# Reading a minibinder's interface with an S18 acetyltransferase

Our target is the ribosomal protein S18-alanine N-acetyltransferase from a Kordiimonadaceae bacterium, or possibly one domain of it. The site spans two helices and the neighboring strands and loops, and we approach it with a two-helix binder of 63 residues.

Here is the target: MIKTPKIIVDVMGVESTRILAEIYSEAFKNMPEQKWGFSELFELFSIRETISFVICLDAKPIGFALLRILADEGEIITFCILPKWCNNGYGKILLERIVDILKKRSIKKLFLEVRENNKVAIKLYNNCSFKVIGRRKKYYKNNQAEKIDALVMQYQFIK

And here is the starting binder: NLANMSKAALKALMSILRAILKAIKEASSKTSDPDEKRELRELFEEVTELFEEAYREFRKALQ

Backbone model:
Amino acid sequence: MIKTPKIIVDVMGVESTRILAEIYSEAFKNMPEQKWGFSELFELFSIRETISFVICLDAKPIGFALLRILADEGEIITFCILPKWCNNGYGKILLERIVDILKKRSIKKLFLEVRENNKVAIKLYNNCSFKVIGRRKKYYKNNQAEKIDALVMQYQFIK
Amino acid sequence: NLANMSKAALKALMSILRAILKAIKEASSKTSDPDEKRELRELFEEVTELFEEAYREFRKALQ
């Protein structure tokens, strides 16, 4: 009997640190300027401010988003799907679940920053009703990289 | 072996491990002793490994 793949999004906290570190390491292995490991993720977690959303396919964690929540606003700090599962719609599913959950928590705005040259991520965010609301100039990477601006994008929740 | 635990037992274990991990994180935040911080991070890492195993088994049991 063939079963439909089961997709679950769990909301977690500091207990997800190892799960996140494993996904992050694989997702960003070819981007040395993205050097978060277990220790960096451990330090990022705050019981009151930081939460994670972990997306699982058939019991396997395949991606996550790390958010900071302050008052009625949220920020996506990191968003990634394992490369094997990219371009299969799981990023959209994860974002939609985040929006649904945050709506129930009376969040009014959800924002993020994305490098302007990350066309895949920008398209995904646009498709999920995020809008560009600003730009940060002169984003540097260890004095070696070209200057790359970051776009600030926001999802506006309905009152 | 976590693979032999019931769904209810795994859920209980995850709940206990979550509480322990939060306590270790809080203790790490309160100390300025570098050796103590390192020891707490090592313990945290060991317990998160068990949490991840319990989590994966719990999700399998729900399928």

Every structure I describe, and every gain, loss or tie, is a computational estimate rather than a measurement. Each design is compared with the baseline, meaning the best design so far.

## Thr48Phe

The Thr48Phe variant's predicted affinity drops sharply. The binder's Thr48, in helix 2, only grazes the target's Glu15, Arg18 and Phe38. With phenylalanine there, no reliable complex emerges, so I suspect the gap is too tight for a ring.

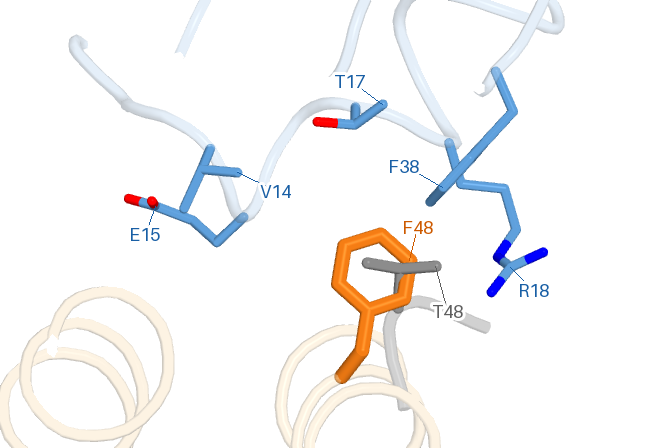
Thr48Phe near target Glu15, Arg18 and Phe38, with the old side chain gray, the new one orange and target residues blue. Dashes in these pictures mark polar contacts in a single prediction; some don't hold up in repeat predictions, and the text doesn't count them.

## Lys25Ala and Phe51Asn

With Lys25Ala and Phe51Asn, predicted binding weakens greatly. In helix 1, Lys25 lies against the target's Val14, Phe42 and Phe45 and hydrogen-bonds to Phe42's backbone. In helix 2, Phe51 covers the target's Met12 and Glu15. Both mutations strip away nonpolar surface, and the binder's placement becomes uncertain, but we can't divide the blame.

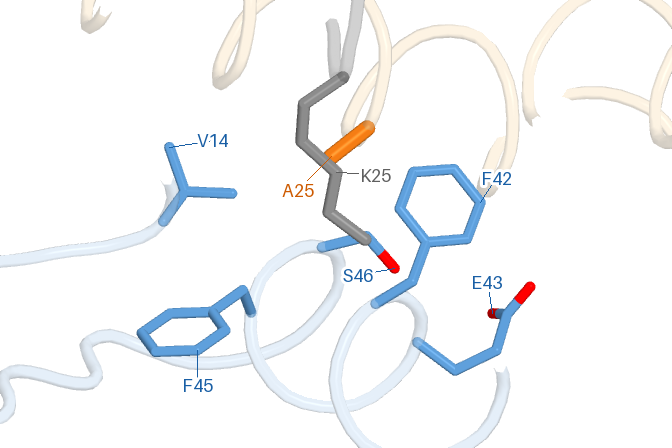
Lys25Ala beside target Val14, Phe42 and Phe45.

## Gln63Asn

Here's my read on Gln63Asn: probably no real difference in predicted affinity. At the binder's tail, the shorter amide still touches the target's Asp58 but loses the hydrogen bond to its backbone. That bond seems dispensable.

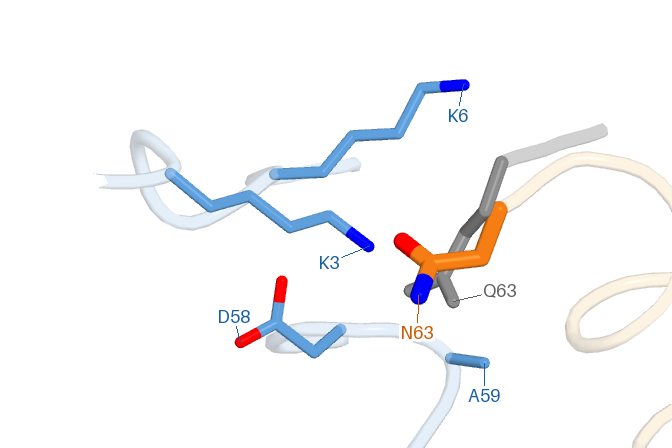
Gln63Asn near target Lys6 and Asp58.

## Lys25Ile

The Lys25Ile variant's predicted affinity is maintained. Isoleucine keeps the target's Val14 and Phe42, trades Phe45 for Ser46, and gives up the backbone hydrogen bond. Lysine's hydrocarbon stem may therefore matter more here than its charged tip.

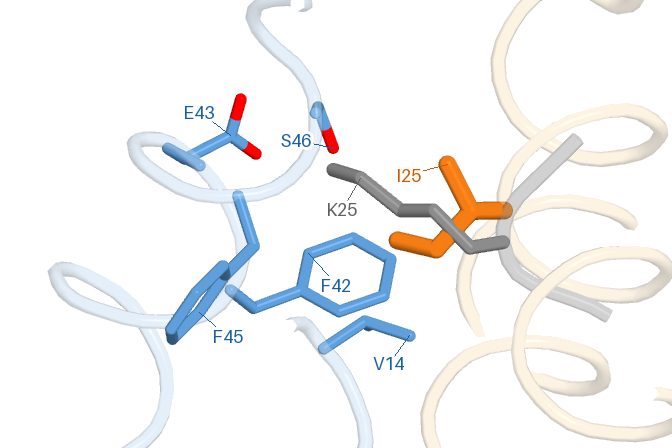
Lys25Ile among target Val14, Phe42, Phe45 and Ser46.

## Tyr55Leu

With Tyr55Leu, modelled binding falls steeply. Tyr55, in helix 2, nestles among the target's Asp10, Met12, Ile19, Cys56 and Pro61, and hydrogen-bonds to Asp10. Leucine has neither the broad ring nor the hydroxyl, and it yields no dependable arrangement. The tyrosine looks like an anchor.

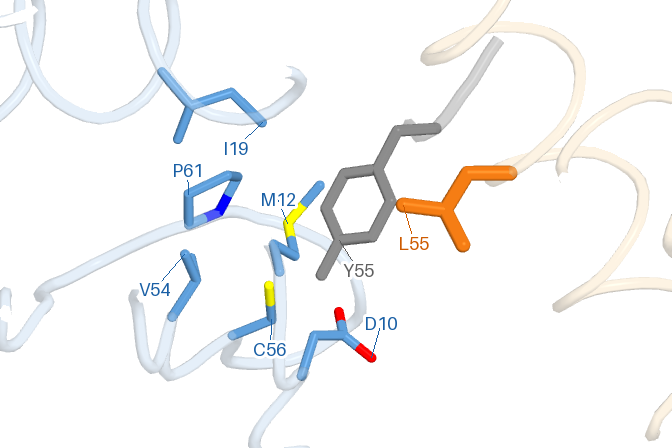
Tyr55Leu amid target Asp10, Met12, Ile19, Cys56 and Pro61.

## Phe51Trp

My read on Phe51Trp is a probable loss in predicted affinity. Tryptophan still meets the target's Met12 and Glu15, and the binder's Glu49 gains a salt bridge to target Arg18. But the binder's Glu52 and Tyr55 both lose touch with target Ile19, so the larger ring may be nudging its neighbors away.

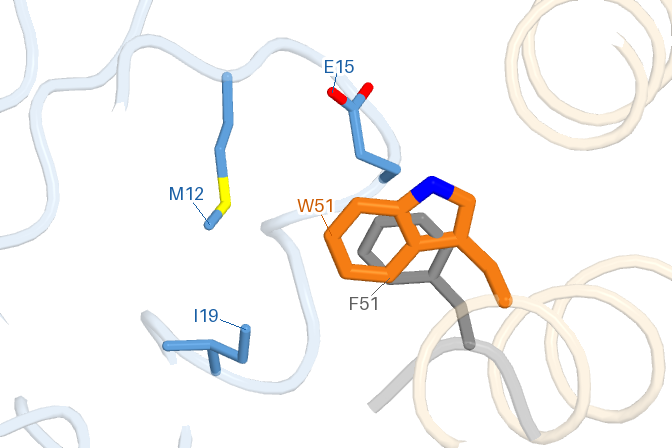
Phe51Trp beside target Met12, Glu15 and Ile19.

## Lys25Phe and Phe44Ile

The Lys25Phe and Phe44Ile variant's computed affinity is essentially unchanged. Phe25 meets the target's Phe42, Phe45 and Ser46 but leaves Val14. In helix 2, Ile44 keeps the target's Phe38 and Phe42 while losing Val14 and Thr17. The salt bridge to target Arg18 also passes from the binder's Glu52 to Glu45. This patch seems to accept different hydrophobic shapes, though one mutation could be offsetting the other.

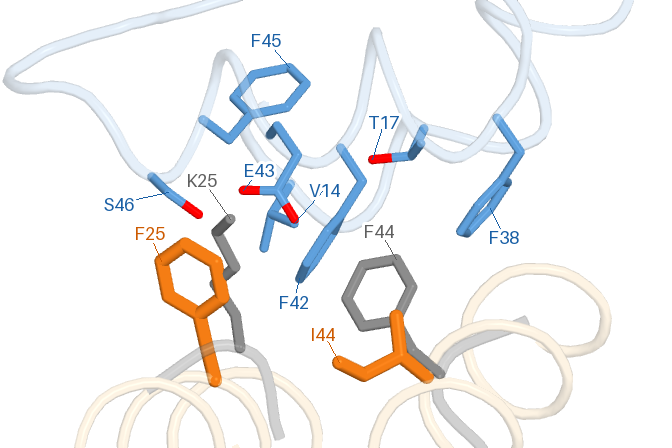
Lys25Phe and Phe44Ile around target Val14, Phe38, Phe42 and Phe45.

## Glu45Ala

With Glu45Ala, predicted binding holds steady. This helix 2 position touches the target's Phe38 with either side chain, suggesting the carboxylate adds little in this baseline.

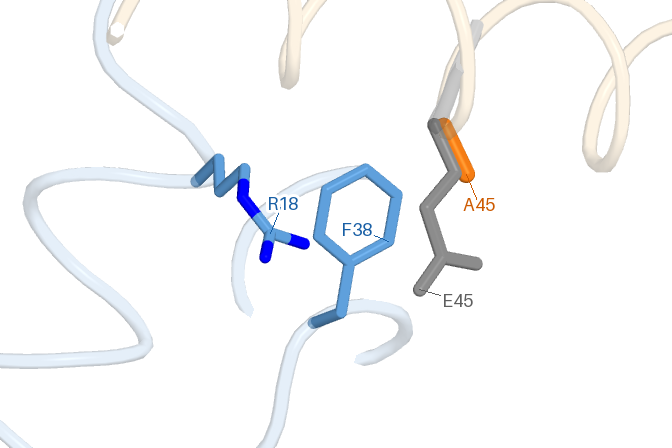
Glu45Ala near target Arg18 and Phe38.

## Arg41Asn and Gln63Lys

My read on Arg41Asn with Gln63Lys: probably a large loss in predicted affinity. Arg41, in helix 2, rests on the target's Phe42, while Gln63 meets target Asp58 at the opposite end. Asparagine might be too short, or lysine might be repelled by the target's Lys3 and Lys6. Without a trustworthy complex or either mutation alone, I can't say.

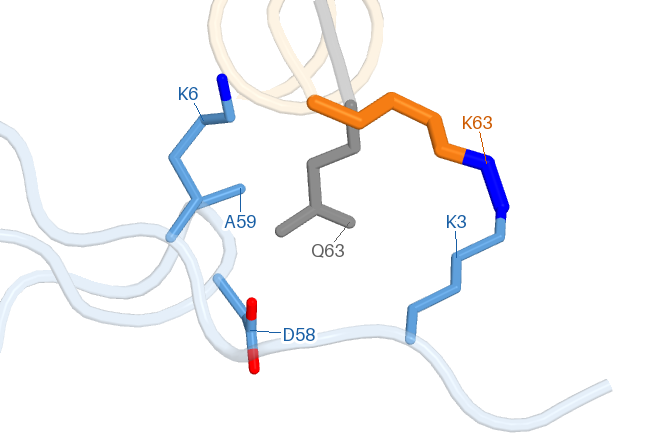
Gln63Lys near target Lys3, Lys6 and Asp58.

## Arg59Phe

The Arg59Phe variant's predicted affinity decreases greatly. Arg59, late in helix 2, touches the target's Ala59 and forms a salt bridge with Asp10. Phenylalanine keeps Ala59 and adds target Ile8, but cannot pair with an acid. Distant contacts shift too, yet the lost salt bridge is the likeliest cause.

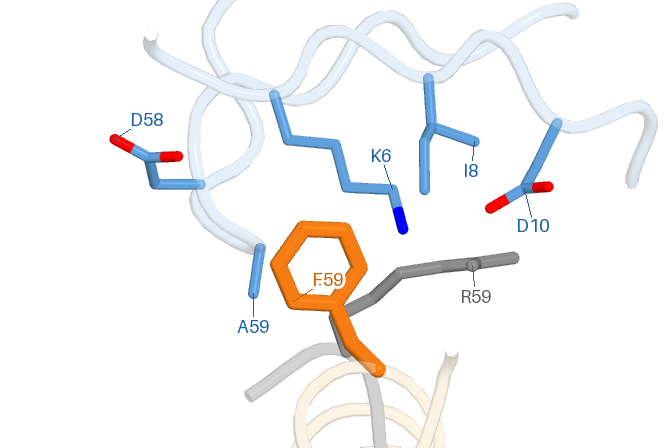
Arg59Phe beside target Ile8, Asp10 and Ala59.

## Arg56Ile

With Arg56Ile, predicted binding improves. Arg56, in helix 2, pairs with the target's Glu22 and leans on Pro61, whereas isoleucine merely brushes target Ala59 and Pro61. The binder's Gln63 also loses its bond to the backbone of target Asp58. These contacts don't explain the gain. We carry Ile56 into the new baseline.

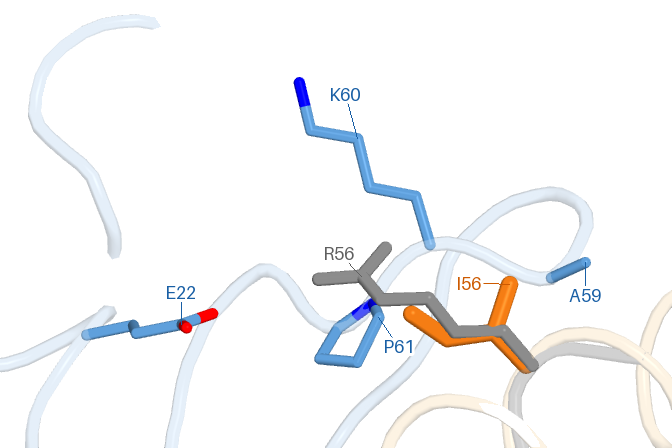
Arg56Ile near target Glu22, Ala59 and Pro61.

## Lys60Val

I read Lys60Val as probably making no real difference to predicted affinity. Near the end of helix 2, both side chains just skim the target's Ala59, so there seems little to gain or lose.

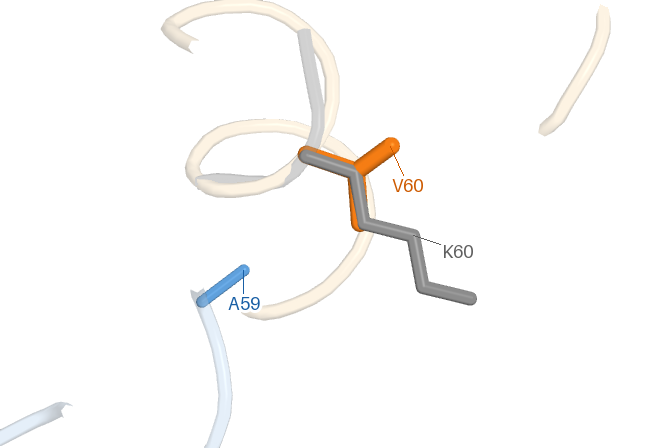
Lys60Val next to target Ala59.

## Lys22Trp and Tyr55Asn

The Lys22Trp and Tyr55Asn variant's modelled affinity falls sharply. In helix 1, Lys22 hardly reaches the target's Val14, while tryptophan spreads across Gly13, Val14, Phe45, Ser46 and Ile47. Asn55, however, gives up tyrosine's hydrogen bond and packing, retaining only a faint touch on target Asp10. Given Tyr55Leu, I suspect position 55, although the binder's Lys25 also loses hydrogen bonds and tryptophan could contribute.

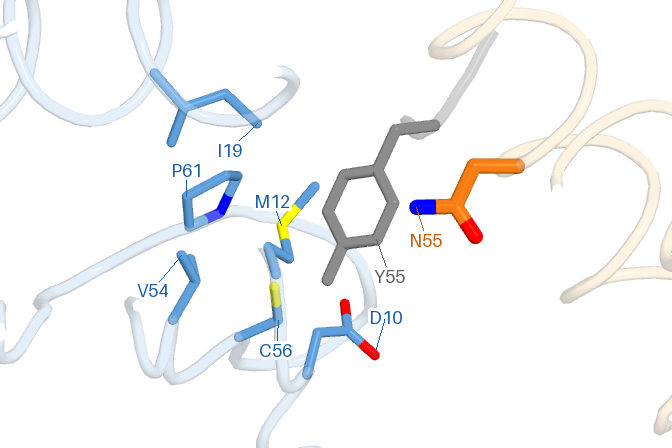
Tyr55Asn among target Asp10, Met12, Ile19 and Cys56.

## Arg41Tyr and Phe51Leu

With Arg41Tyr and Phe51Leu, expected binding weakens greatly. In this baseline, Arg41 touches the target's Phe42, hydrogen-bonds to Ser39 and pairs with Glu43. Tyrosine removes that charge, while leucine offers less surface to target Met12 and Glu15. No convincing complex forms, and either mutation could be responsible.

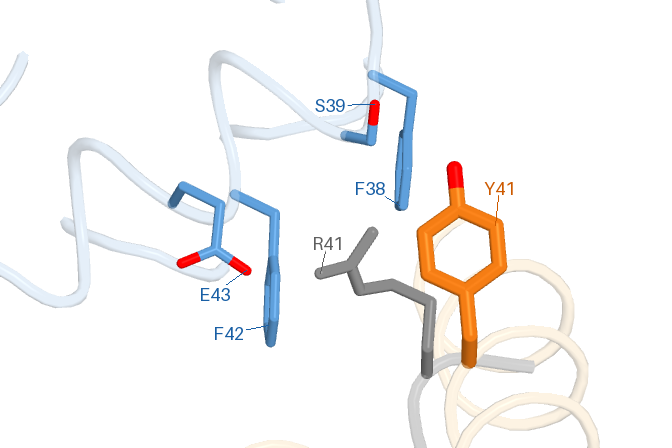
Arg41Tyr near target Ser39, Phe42 and Glu43.

## Ser29Asp

Here's my read on Ser29Asp: probably a gain in predicted affinity. Ser29, in helix 1, has no lasting target contact, but aspartate hydrogen-bonds to the target's Ser46. The binder's Thr48 also settles against target Arg18 and bonds to the backbone of Glu15. Those additions apparently outweigh placing an acid near target Glu43. Asp29 joins Ile56 in the baseline.

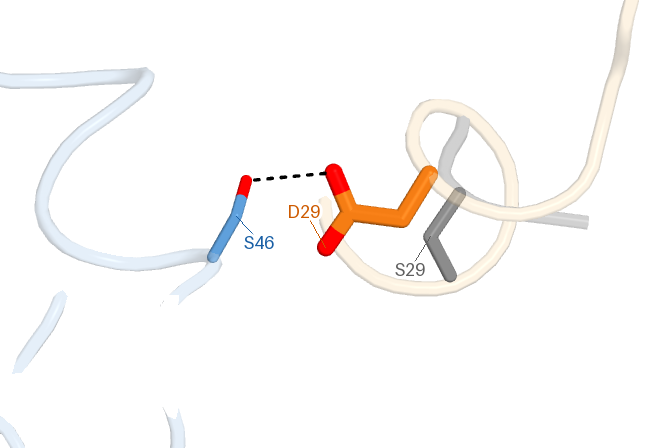
Ser29Asp beside target Ser46.

## Glu52Lys and Gln63Leu

The Glu52Lys and Gln63Leu variant's predicted affinity increases. Glu52, in helix 2, pairs with the target's Arg18 but sits close to its like-charged Glu22. Lysine turns that repulsion into a salt bridge and still lies against target Arg18 and Ile19. The binder's Glu45 now pairs with target Arg18, though Glu49 comes near target Glu22.

At the tail, Leu63 trades a backbone hydrogen bond for contact with target Lys6, while keeping Asp58. The charge reversal is an appealing explanation, but neither mutation is isolated. Both enter the baseline.

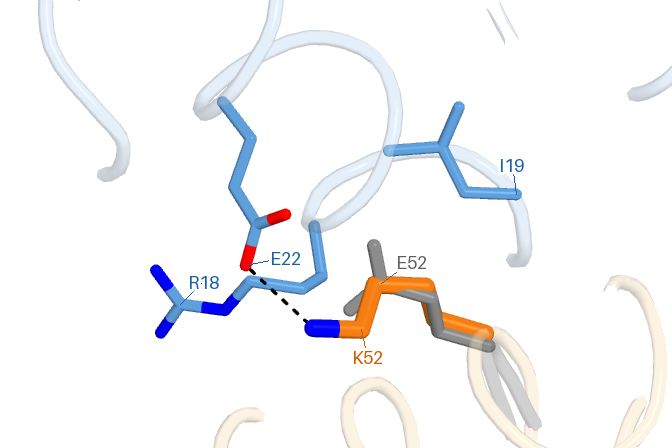
Glu52Lys beside target Arg18, Ile19 and Glu22.

## Lys60Arg

With Lys60Arg, computed binding stays level. Arginine keeps the charge and touches the target's Ala59 more lightly than lysine does. As with valine, this position seems peripheral.

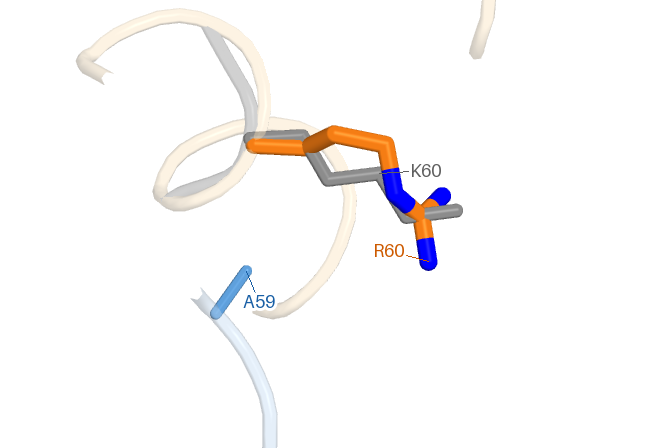
Lys60Arg next to target Ala59.

## Leu21His

My read on Leu21His: probably a large loss in predicted affinity. Both side chains, in helix 1, contact the target's Glu15. Elsewhere, the binder's Glu45 loses its salt bridge to target Arg18, while Arg41 gains one to target Glu43. That hardly explains so large a drop, but perhaps a polar ring fits poorly where leucine packs.

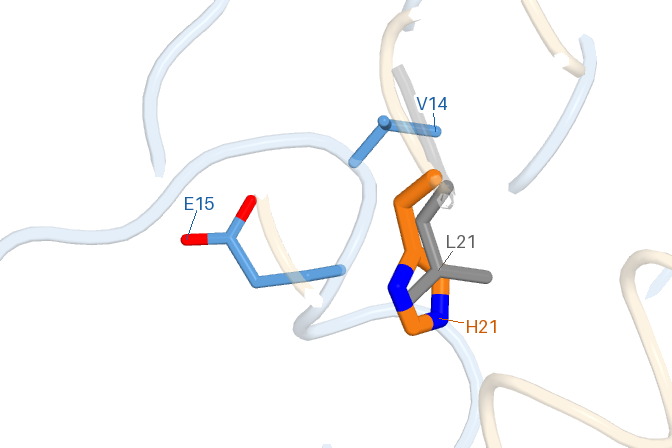
Leu21His near target Val14 and Glu15.

## What this target wants

The best design carries Ser29Asp, Glu52Lys, Arg56Ile and Gln63Leu. It is predicted to bind far better than the start, with a confidently modelled interface.

Here is its sequence: NLANMSKAALKALMSILRAILKAIKEASDKTSDPDEKRELRELFEEVTELFKEAYIEFRKALL

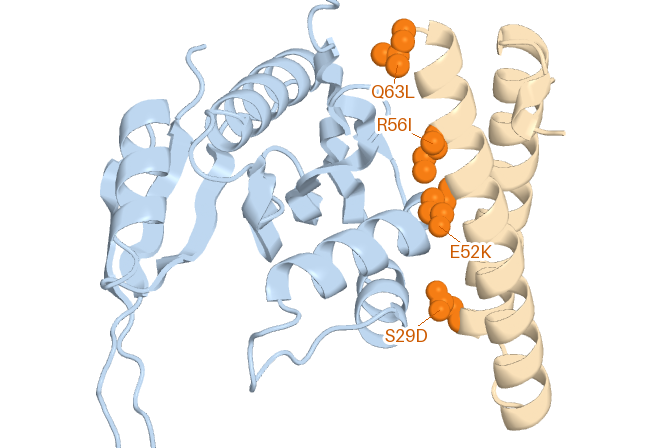
The final complex, with the target pale blue, the binder pale orange and side chains that differ from the start as orange spheres.

The predictions favor keeping the binder's Tyr55 and Arg59 around the target's Asp10, one supplying a ring and hydroxyl, the other a positive charge. Near target Glu15, they favor Leu21, a small residue such as Thr48, and phenylalanine over tryptophan at 51. For the patch around target Phe42, binder positions 25 and 44 appear to need nonpolar bulk, with some freedom of shape. Arg41 seems worth keeping, though it only ever changes alongside another mutation.

The predictions also favor aspartate at 29 to reach target Ser46, isoleucine over arginine at 56, and Lys52, facing target Glu22, together with Leu63. Position 60 is tolerant, as is 45 in the starting design. What they argue against is a ring at 48, histidine at 21, a smaller residue at 55, or trading the salt bridge at 59 for hydrophobic contact.